# Side-chain replacements in a minibinder against a TfoX domain protein

The target is a bacterial TfoX N-terminal domain-containing protein: MAAKTPKALDELTRTLLDRIEAHLPAGDLREAAMFGTHAVMVDEVMVIAVRKDHSLLVRVDADDDAALVARPEASRPDMGPRRSMGVGWIQVDAASLDDDGVLDFWVGQARRRFERHGPGTQPTA

The starting design is a 67-residue minibinder: SLPEKIRQARDELELAKEDLAAFKDYKISQVLKAGSGKSEAQIRREAQALYERLIREVVRRKLARLQ

The predicted pose of the binder on its target:
């Protein structure tokens, strides 16, 4: 059996995670390896995951979904012919992320969903 | 009040469960598409075990923040 390299992030993944976290609001940031991706959690809400090919899985507000997925860098996550992650899940091409403005835009969309529907948005009674 | 914070934490946990369930289904589809050599039942069982572990970690962290 061939020896496997220890489980360490490649340089591109590490850099991308750092860039994503630099655009997120103050809060309890956590990285979690999950389901073949590396997710960034804000206050235990997943906002973006980095895939092995360095594309992003981005959780966006359902109201914005149709306009966002129409963007040239965006597509639906590949789930096979009968499966869907549902409205509000968008894959963003890795090549587009060399532009920090594009990265900032997509992190902003994840932040917008989080701020509208995440733990920090509910009023104290 | 602590009861309100507990209810809020439960509501937030349900949102996290929804997101993680979508990721579980995503992983299952990727493994089935790639042809892992494992049965579909085994693939689903392993994905469910990971999902449950991730949920337990979210619960643990949310409980710690209530203190």
């Amino acid at each position: 059996m061939a020896a496997k390299t220890p489980k360490a992030l490649d340089e591109l993944t590490r850099t991308l995670l750092d860039r994503i976290e630099a655009h997120l609001p103050a809060g309890d940031l956590r990285e979690a390896a999950m389901f073949g991706t590396h997710a960034v959690m804000v206050d235990e809400v997943m906002v973006i995951a980095v895939r092995k090919d360095h594309s992003l899985l981005v959780r966006v507000d359902a109201d914005d979904d149709a306009a966002l997925v129409a963007r040239p860098e965006a597509s639906r996550p590949d789930m096979g012919p009968r499966r869907s992650m549902g409205v509000g899940w968008i894959q963003v091409d890795a090549a587009s992320l060399d532009d920090d403005g594009v990265l900032d835009f997509w992190v902003g969309q994840a932040r917008r969903r989080f701020e509208r529907h995440g733990p920090g948005t509910q009023p104290t009674a | 009040s602590l009861p309100e914070k507990i209810r809020q934490a439960r509501d937030e946990l349900e949102l996290a469960k929804e997101d993680l369930a979508a990721f579980k289904d995503y992983k299952i589809s990727q493994v089935l598409k790639a042809g892992s050599g494992k049965s579909e039942a085994q693939i689903r069982r392993e994905a469910q075990a990971l999902y449950e572990r991730l949920i337990r970690e979210v619960v643990r962290r949310k409980l710690a923040r209530l203190q």

The site centres on a hydrophobic patch formed by the target's strands and loops, including Met34, Phe35, Met46, Leu57 and Trp89. Around it lie charged target residues such as Arg30, Asp43, Glu44, Arg59 and Arg113, and loops bearing Met79 and Pro119. The binder meets this surface with two helices.

All structures and binding outcomes here come from computation, not measurement. Each mutant is built on the running best, initially the starting design, and compared with it.

## 1. S29Y

Under S29Y, the interface is predicted to become far weaker. Ser29, on binder helix 1, rests against target Met79, whereas the tyrosine mutant cannot be placed reliably on the target. A large ring probably does not fit where this loop approaches the helix. Serine stays.

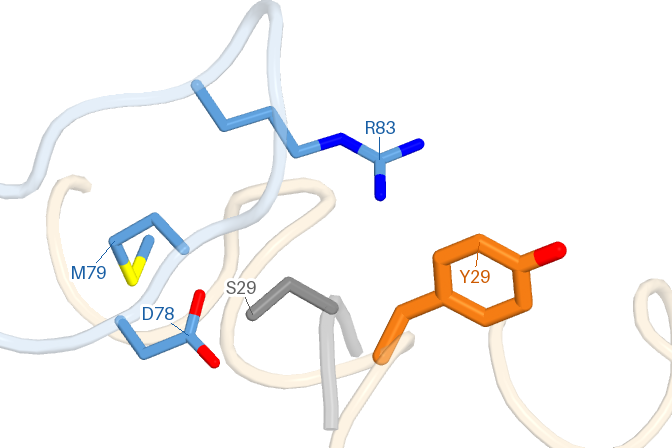
S29Y laid onto the earlier design's pose, with the old side chain gray, the new one orange, and target Asp78, Met79 and Arg83 blue. Only one of the repeated predictions is pictured each time, with dashes for its possible hydrogen bonds; the text counts only contacts that most of the models share.

## 2. E4V

The E4V mutant's affinity is estimated to be close to that of the running best. Binder Glu4, early in helix 1, only grazes target Ala125, and valine makes no lasting contact. The position seems peripheral, and the replacement is not kept.

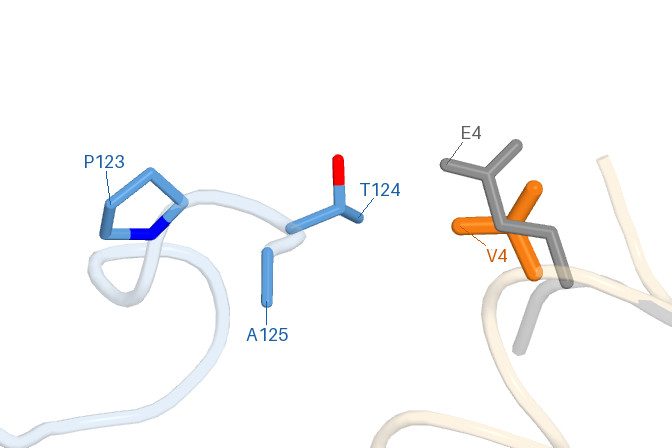
E4V with target Pro123, Thr124 and Ala125.

## 3. K24V

With K24V in place, the binder is predicted to underperform the running best. Lys24 of helix 1 lies against target Phe35, presumably through its methylene groups. The mutant's binding mode is uncertain, but valine has less reach and suits helices less well, either of which could explain the loss. Lysine remains.

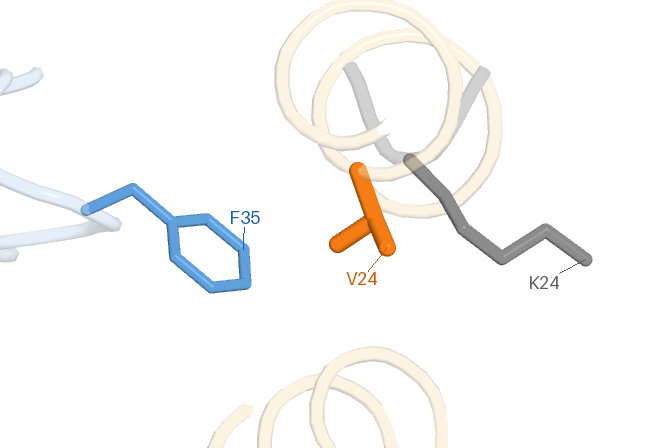
K24V with target Phe35.

## 4. Q8M/F23Y

Carrying Q8M/F23Y, the modelled complex appears less stable than the running best. On helix 1, Gln8 hydrogen-bonds to the backbone of target Pro119, and Phe23 sits in the hydrophobic patch. Methionine cannot supply that bond, and tyrosine may bury a hydroxyl. No dependable structure emerges, and neither replacement can be blamed alone. Both are dropped.

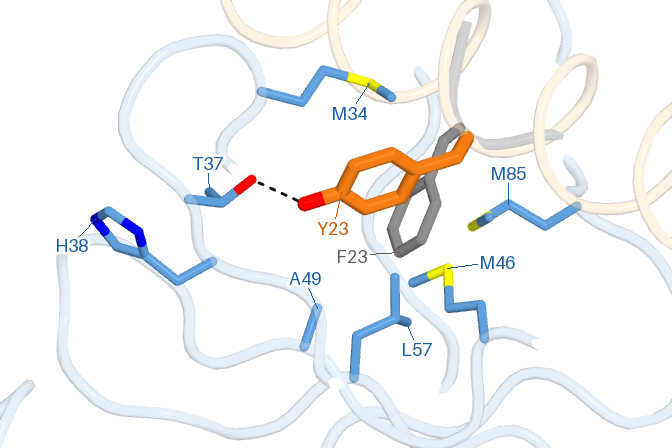
F23Y among target Met34, Thr37, Met46, Ala49 and Leu57.

## 5. R61D

The R61D mutant should, by prediction, bind far less tightly than the running best. Arg61 of binder helix 2 touches target Arg30 and Glu44. Aspartate would remove the like-charge pairing with Arg30, but it is much shorter and may repel Glu44. This is inference, since the mutant's placement is unresolved. Arginine stays.

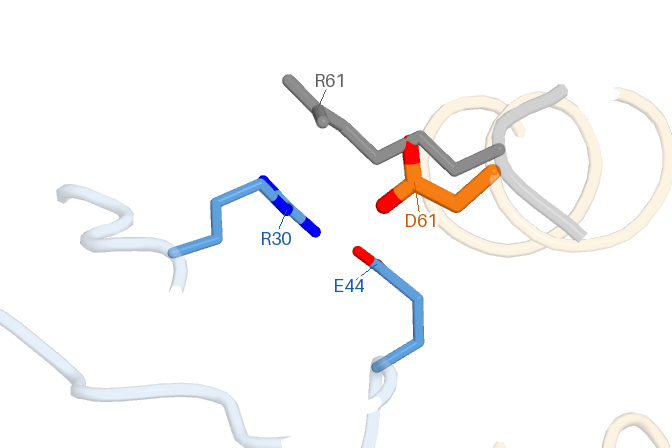
R61D laid onto the earlier design's pose, with target Arg30 and Glu44.

## 6. D19Q

Under D19Q, the interface is expected to become much weaker. Binder Asp19, in helix 1, forms salt bridges with target Arg59 and Arg113 and leans on target Trp89. The mutant has no trustworthy docked arrangement, plausibly because a neutral amide cannot replace a carboxylate between arginines. Aspartate is retained.

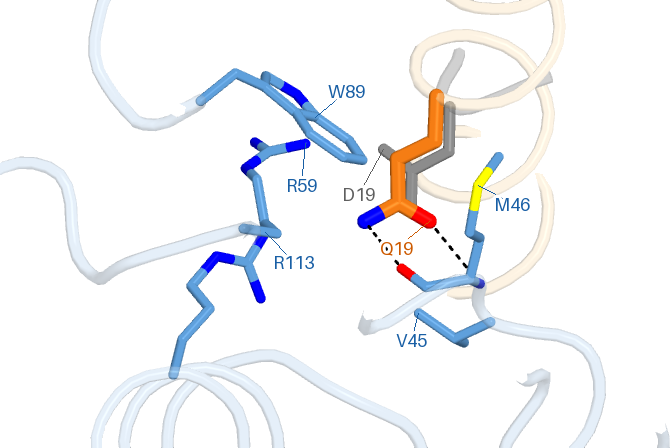
D19Q with target Arg59, Trp89 and Arg113.

## 7. F23M

The F23M mutant's affinity is estimated to be far higher than that of the running best. Binder Phe23 contacts target Met34, Phe35, Met46, Ala49, Leu57, Met85 and Trp89. Methionine keeps Phe35, Met46, Leu57 and Trp89 and adds target Thr37. Its flexible chain probably fits the pocket more comfortably than a rigid ring. F23M becomes the running best.

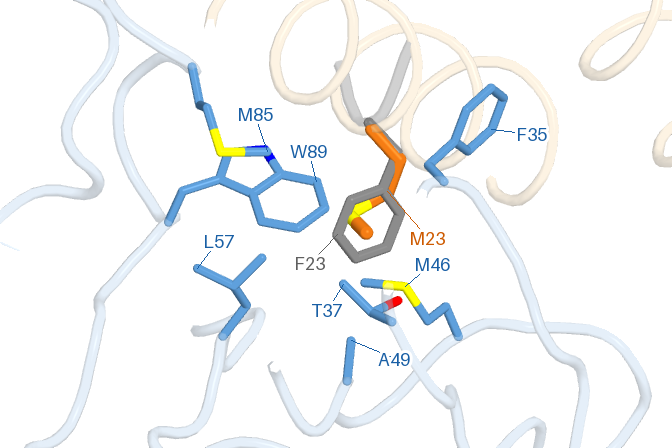
F23M among target Phe35, Thr37, Met46, Leu57 and Trp89.

## 8. D11R

With D11R in place, the binder is predicted to match the running best. Asp11 of helix 1 has no persistent partner, while arginine hydrogen-bonds to target Gln122. Such a bond near the target's chain end may be worth little in competition with water. The running best is unchanged.

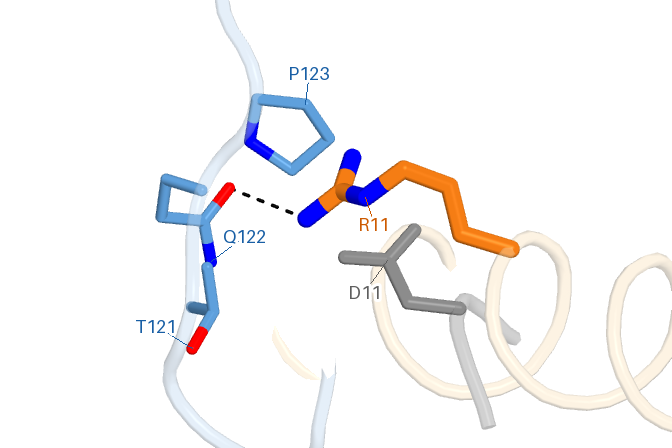
D11R with target Thr121, Gln122 and Pro123.

## 9. D19E/V58Q

Carrying D19E/V58Q, the computed complex appears far less stable, and its geometry is uncertain. Glutamate preserves the charge of binder Asp19, but its extra methylene may misalign the bridges to target Arg59 and Arg113. Val58 of helix 2 only brushes target Arg30 and Glu44. Position 19 is thus the likelier cause, though the effects are not separated. Neither replacement is kept.

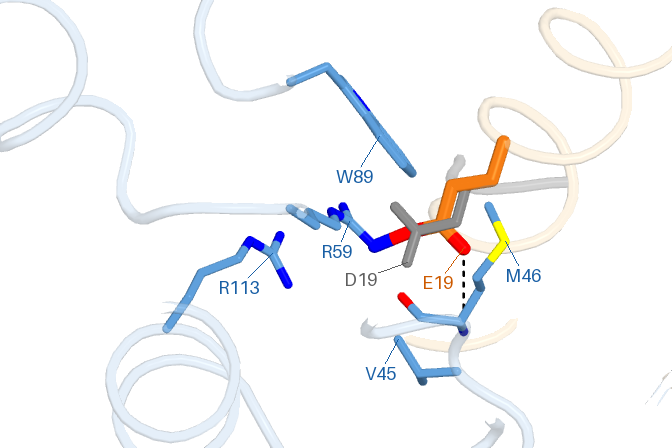
D19E with target Arg59, Trp89 and Arg113.

## 10. R61W/K62R

The R61W/K62R mutant is expected to bind much less tightly than the running best. Binder Arg61 and Lys62 both touch target Glu44, and Lys62 hydrogen-bonds to the backbone of target Asp43. Tryptophan adds bulk and removes a positive charge beside this acidic loop, while arginine could disturb the bond. Without a reliable structure, either may be responsible. Both are discarded.

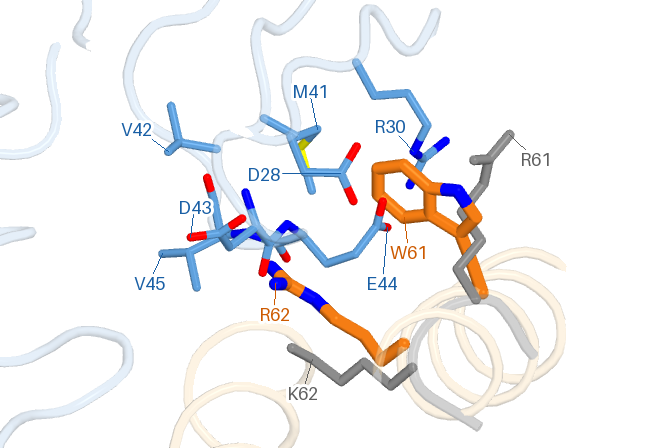
R61W/K62R laid onto the earlier design's pose, with target Asp28, Arg30, Asp43 and Glu44.

## 11. D25E/L50E

Under D25E/L50E, the interface is predicted to become stronger. On helix 1, Asp25 scarcely reaches target Met79, whereas the longer Glu25 forms a salt bridge with target Arg83, as binder Glu40 now also does. On helix 2, Glu50 preserves leucine's packing against target Phe35 and adds a hydrogen bond to its backbone. Either replacement or both could supply the gain, and the pair is carried forward.

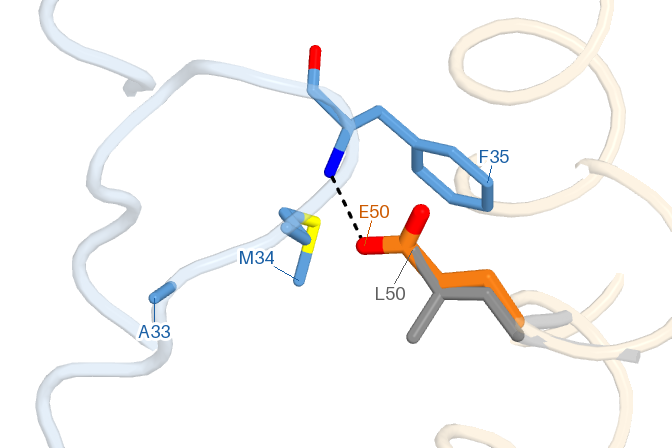
L50E with target Ala33, Met34 and Phe35.

## 12. E12A

The E12A mutant's affinity is estimated to be near that of the running best. At this helix 1 position, alanine touches target Pro119 just as glutamate does. Binder Lys62 gains a salt bridge to target Asp43 while binder Glu40 loses its bridge to target Arg83, changes that may offset each other. The mutant is not adopted.

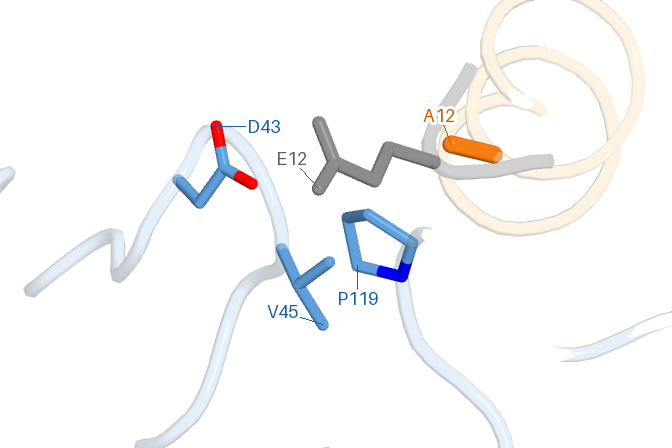
E12A with target Asp43, Val45 and Pro119.

## 13. L15Q/R44Y

With L15Q/R44Y in place, the binder matches the running best in predicted binding. Binder position 15 trades packing against target Val45 for a hydrogen bond to the backbone of target His117. On helix 2, Tyr44 hydrogen-bonds to target Arg83, where Arg44 presents a like charge. Gains and losses may balance, and neither replacement is retained.

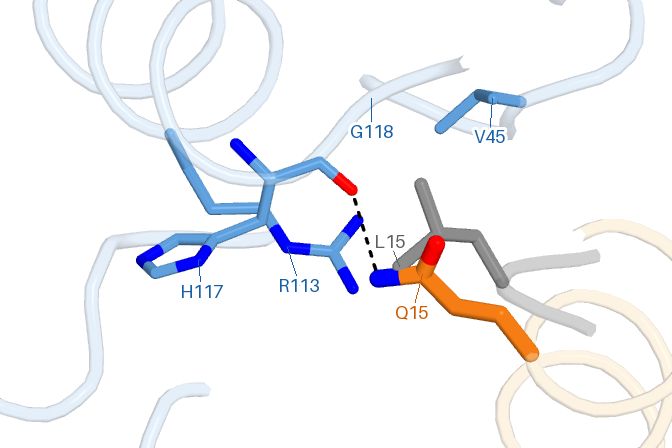
L15Q with target Val45, Arg113, His117 and Gly118.

## 14. D11R

Carrying D11R, now alongside D25E/L50E, the modelled complex appears as stable as the running best. Neither aspartate nor arginine at binder position 11 holds a steady contact here, consistent with the unchanged outcome. The running best stands.

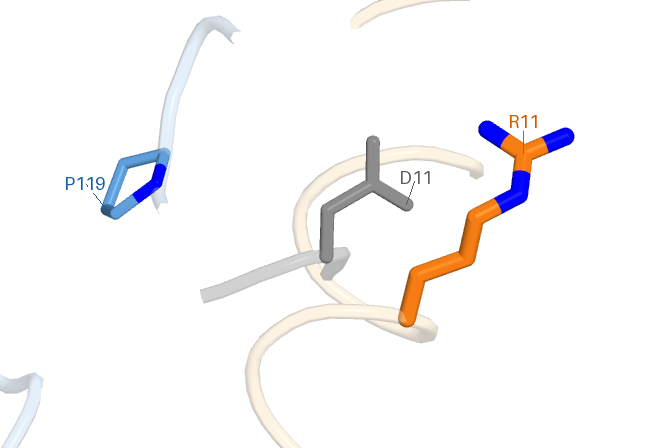
D11R with target Pro119.

## 15. K62L

The K62L mutant should, by prediction, bind as well as the running best. Leucine keeps the packing against target Glu44 but gives up the backbone bond to target Asp43, and binder Arg65 loses a salt bridge to target Asp28. Packing may be sufficient at position 62, but lysine stays.

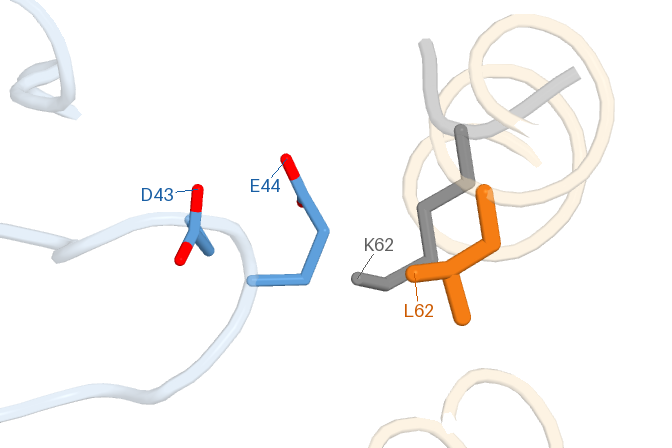
K62L with target Asp43 and Glu44.

## 16. K27Y/K62L

Under K27Y/K62L, the interface is predicted to become neither stronger nor weaker. Tyr27 of helix 1 lies against target Phe35, as lysine does, and binder Leu62 again touches target Glu44. Since K62L alone is neutral, the ring seems to add little. The pair is set aside.

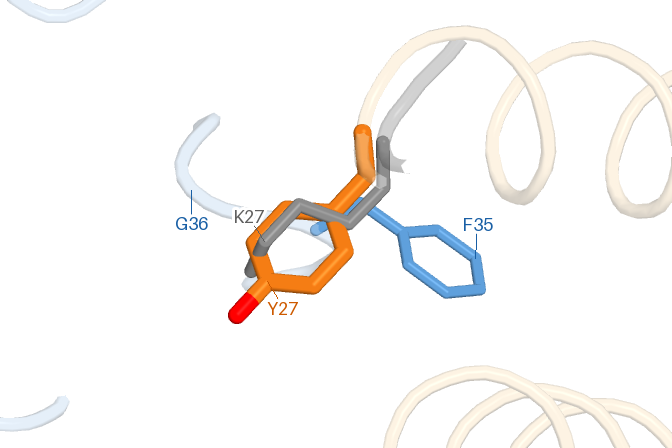
K27Y with target Phe35 and Gly36.

## 17. D11R/E12A

The D11R/E12A mutant's affinity is estimated to be higher than that of the running best. Unlike aspartate, binder Arg11 hydrogen-bonds to the backbone of target His117 and rests on target Pro119, which binder Ala12 now only skims. Binder Lys62 also gains a salt bridge to target Asp43.

Each replacement alone is neutral on this same background, so the benefit depends on their combination. Removing binder Glu12 may let the arginine settle against the target while easing repulsion from its acidic loop. Both enter the running best.

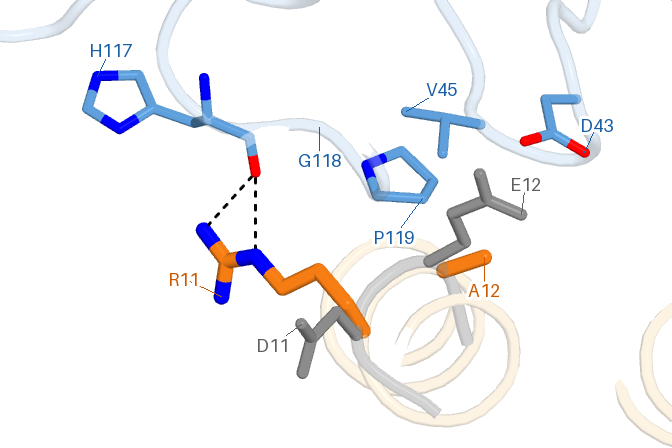
D11R/E12A with target Asp43, Val45, His117, Gly118 and Pro119.

## 18. Y51W

With Y51W in place, the binder is expected to match the running best. Either ring at this helix 2 position merely grazes target Phe35, so the added size brings no evident packing. Binder Glu18 loses a salt bridge to target Arg59 without apparent cost. Tyrosine remains.

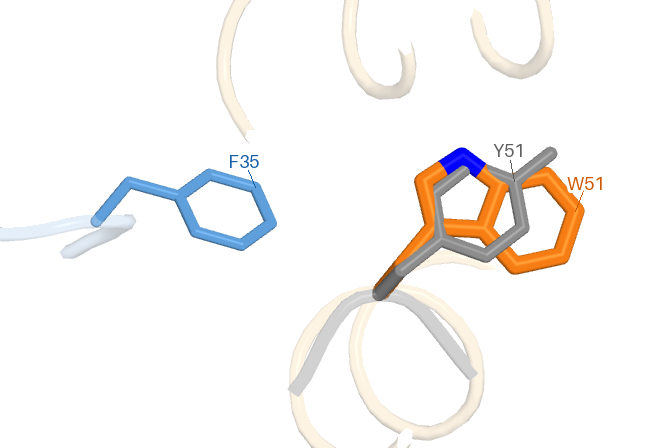
Y51W with target Phe35.

## 19. E4D/A16M

Carrying E4D/A16M, the computed complex appears as stable as the running best. Binder position 4 stays free of lasting contacts. Ala16 of helix 1 hardly touches target Glu44, whereas methionine reaches target Met41, Glu44, Val45 and Met46. The contacts do not explain why this added packing yields no gain. Neither replacement is kept.

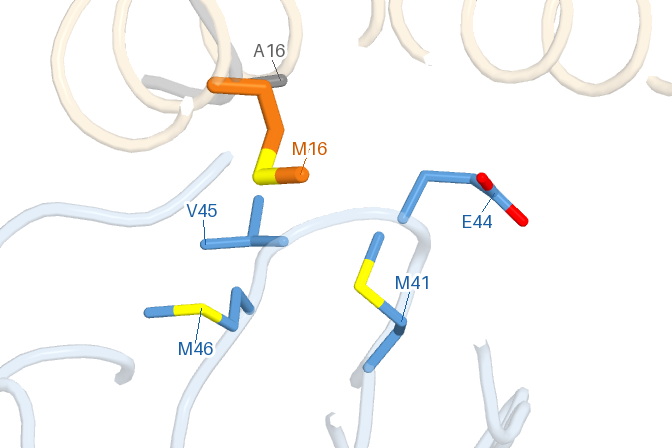
A16M with target Met41, Glu44, Val45 and Met46.

## What the target wants from a binder

The best design is mutant 17, which carries D11R/E12A/F23M/D25E/L50E and is predicted to bind far better than the start, with a confidently modelled interface: SLPEKIRQARRALELAKEDLAAMKEYKISQVLKAGSGKSEAQIRREAQAEYERLIREVVRRKLARLQ

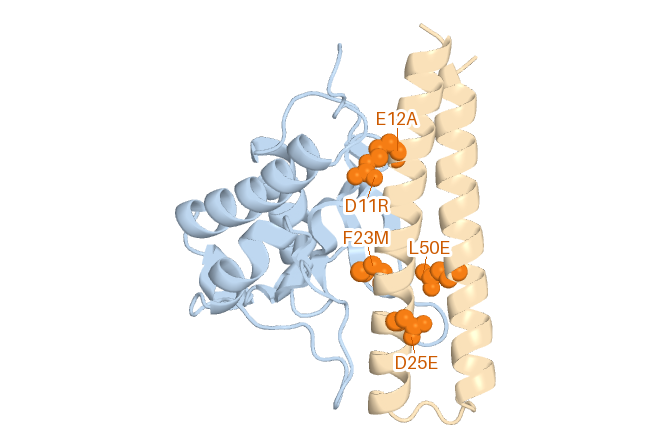
The final complex, with the target pale blue, the binder pale orange and the side chains that differ from the start as orange spheres.

The predictions favor an interface carried mainly by binder helix 1. At its centre are a flexible, hydrophobic methionine at position 23 and a short carboxylate, Asp19, paired with target Arg59 and Arg113. They also favor small Ser29 beside target Met79, long Lys24 against target Phe35, and Arg61 on helix 2 beside target Glu44.

At the rim, the preferred replacements come in pairs. Binder Glu25 and Glu50 engage target Arg83 and the Phe35 backbone, respectively, while binder Arg11, accompanied by Ala12, engages target His117 and Pro119. Binder positions 4, 15, 16, 27, 44, 51 and 62 tolerate the replacements tried without improving.

The predictions argue against tyrosine at binder position 29, valine at 24, aspartate at 61, a neutral amide at 19 and phenylalanine at 23. Tyr23, Glu19 and Trp61 in the binder are also suspect, although each is tested only alongside another replacement. Overall, the modelled interface seems to reward side-chain fit and well-placed charge more than added bulk.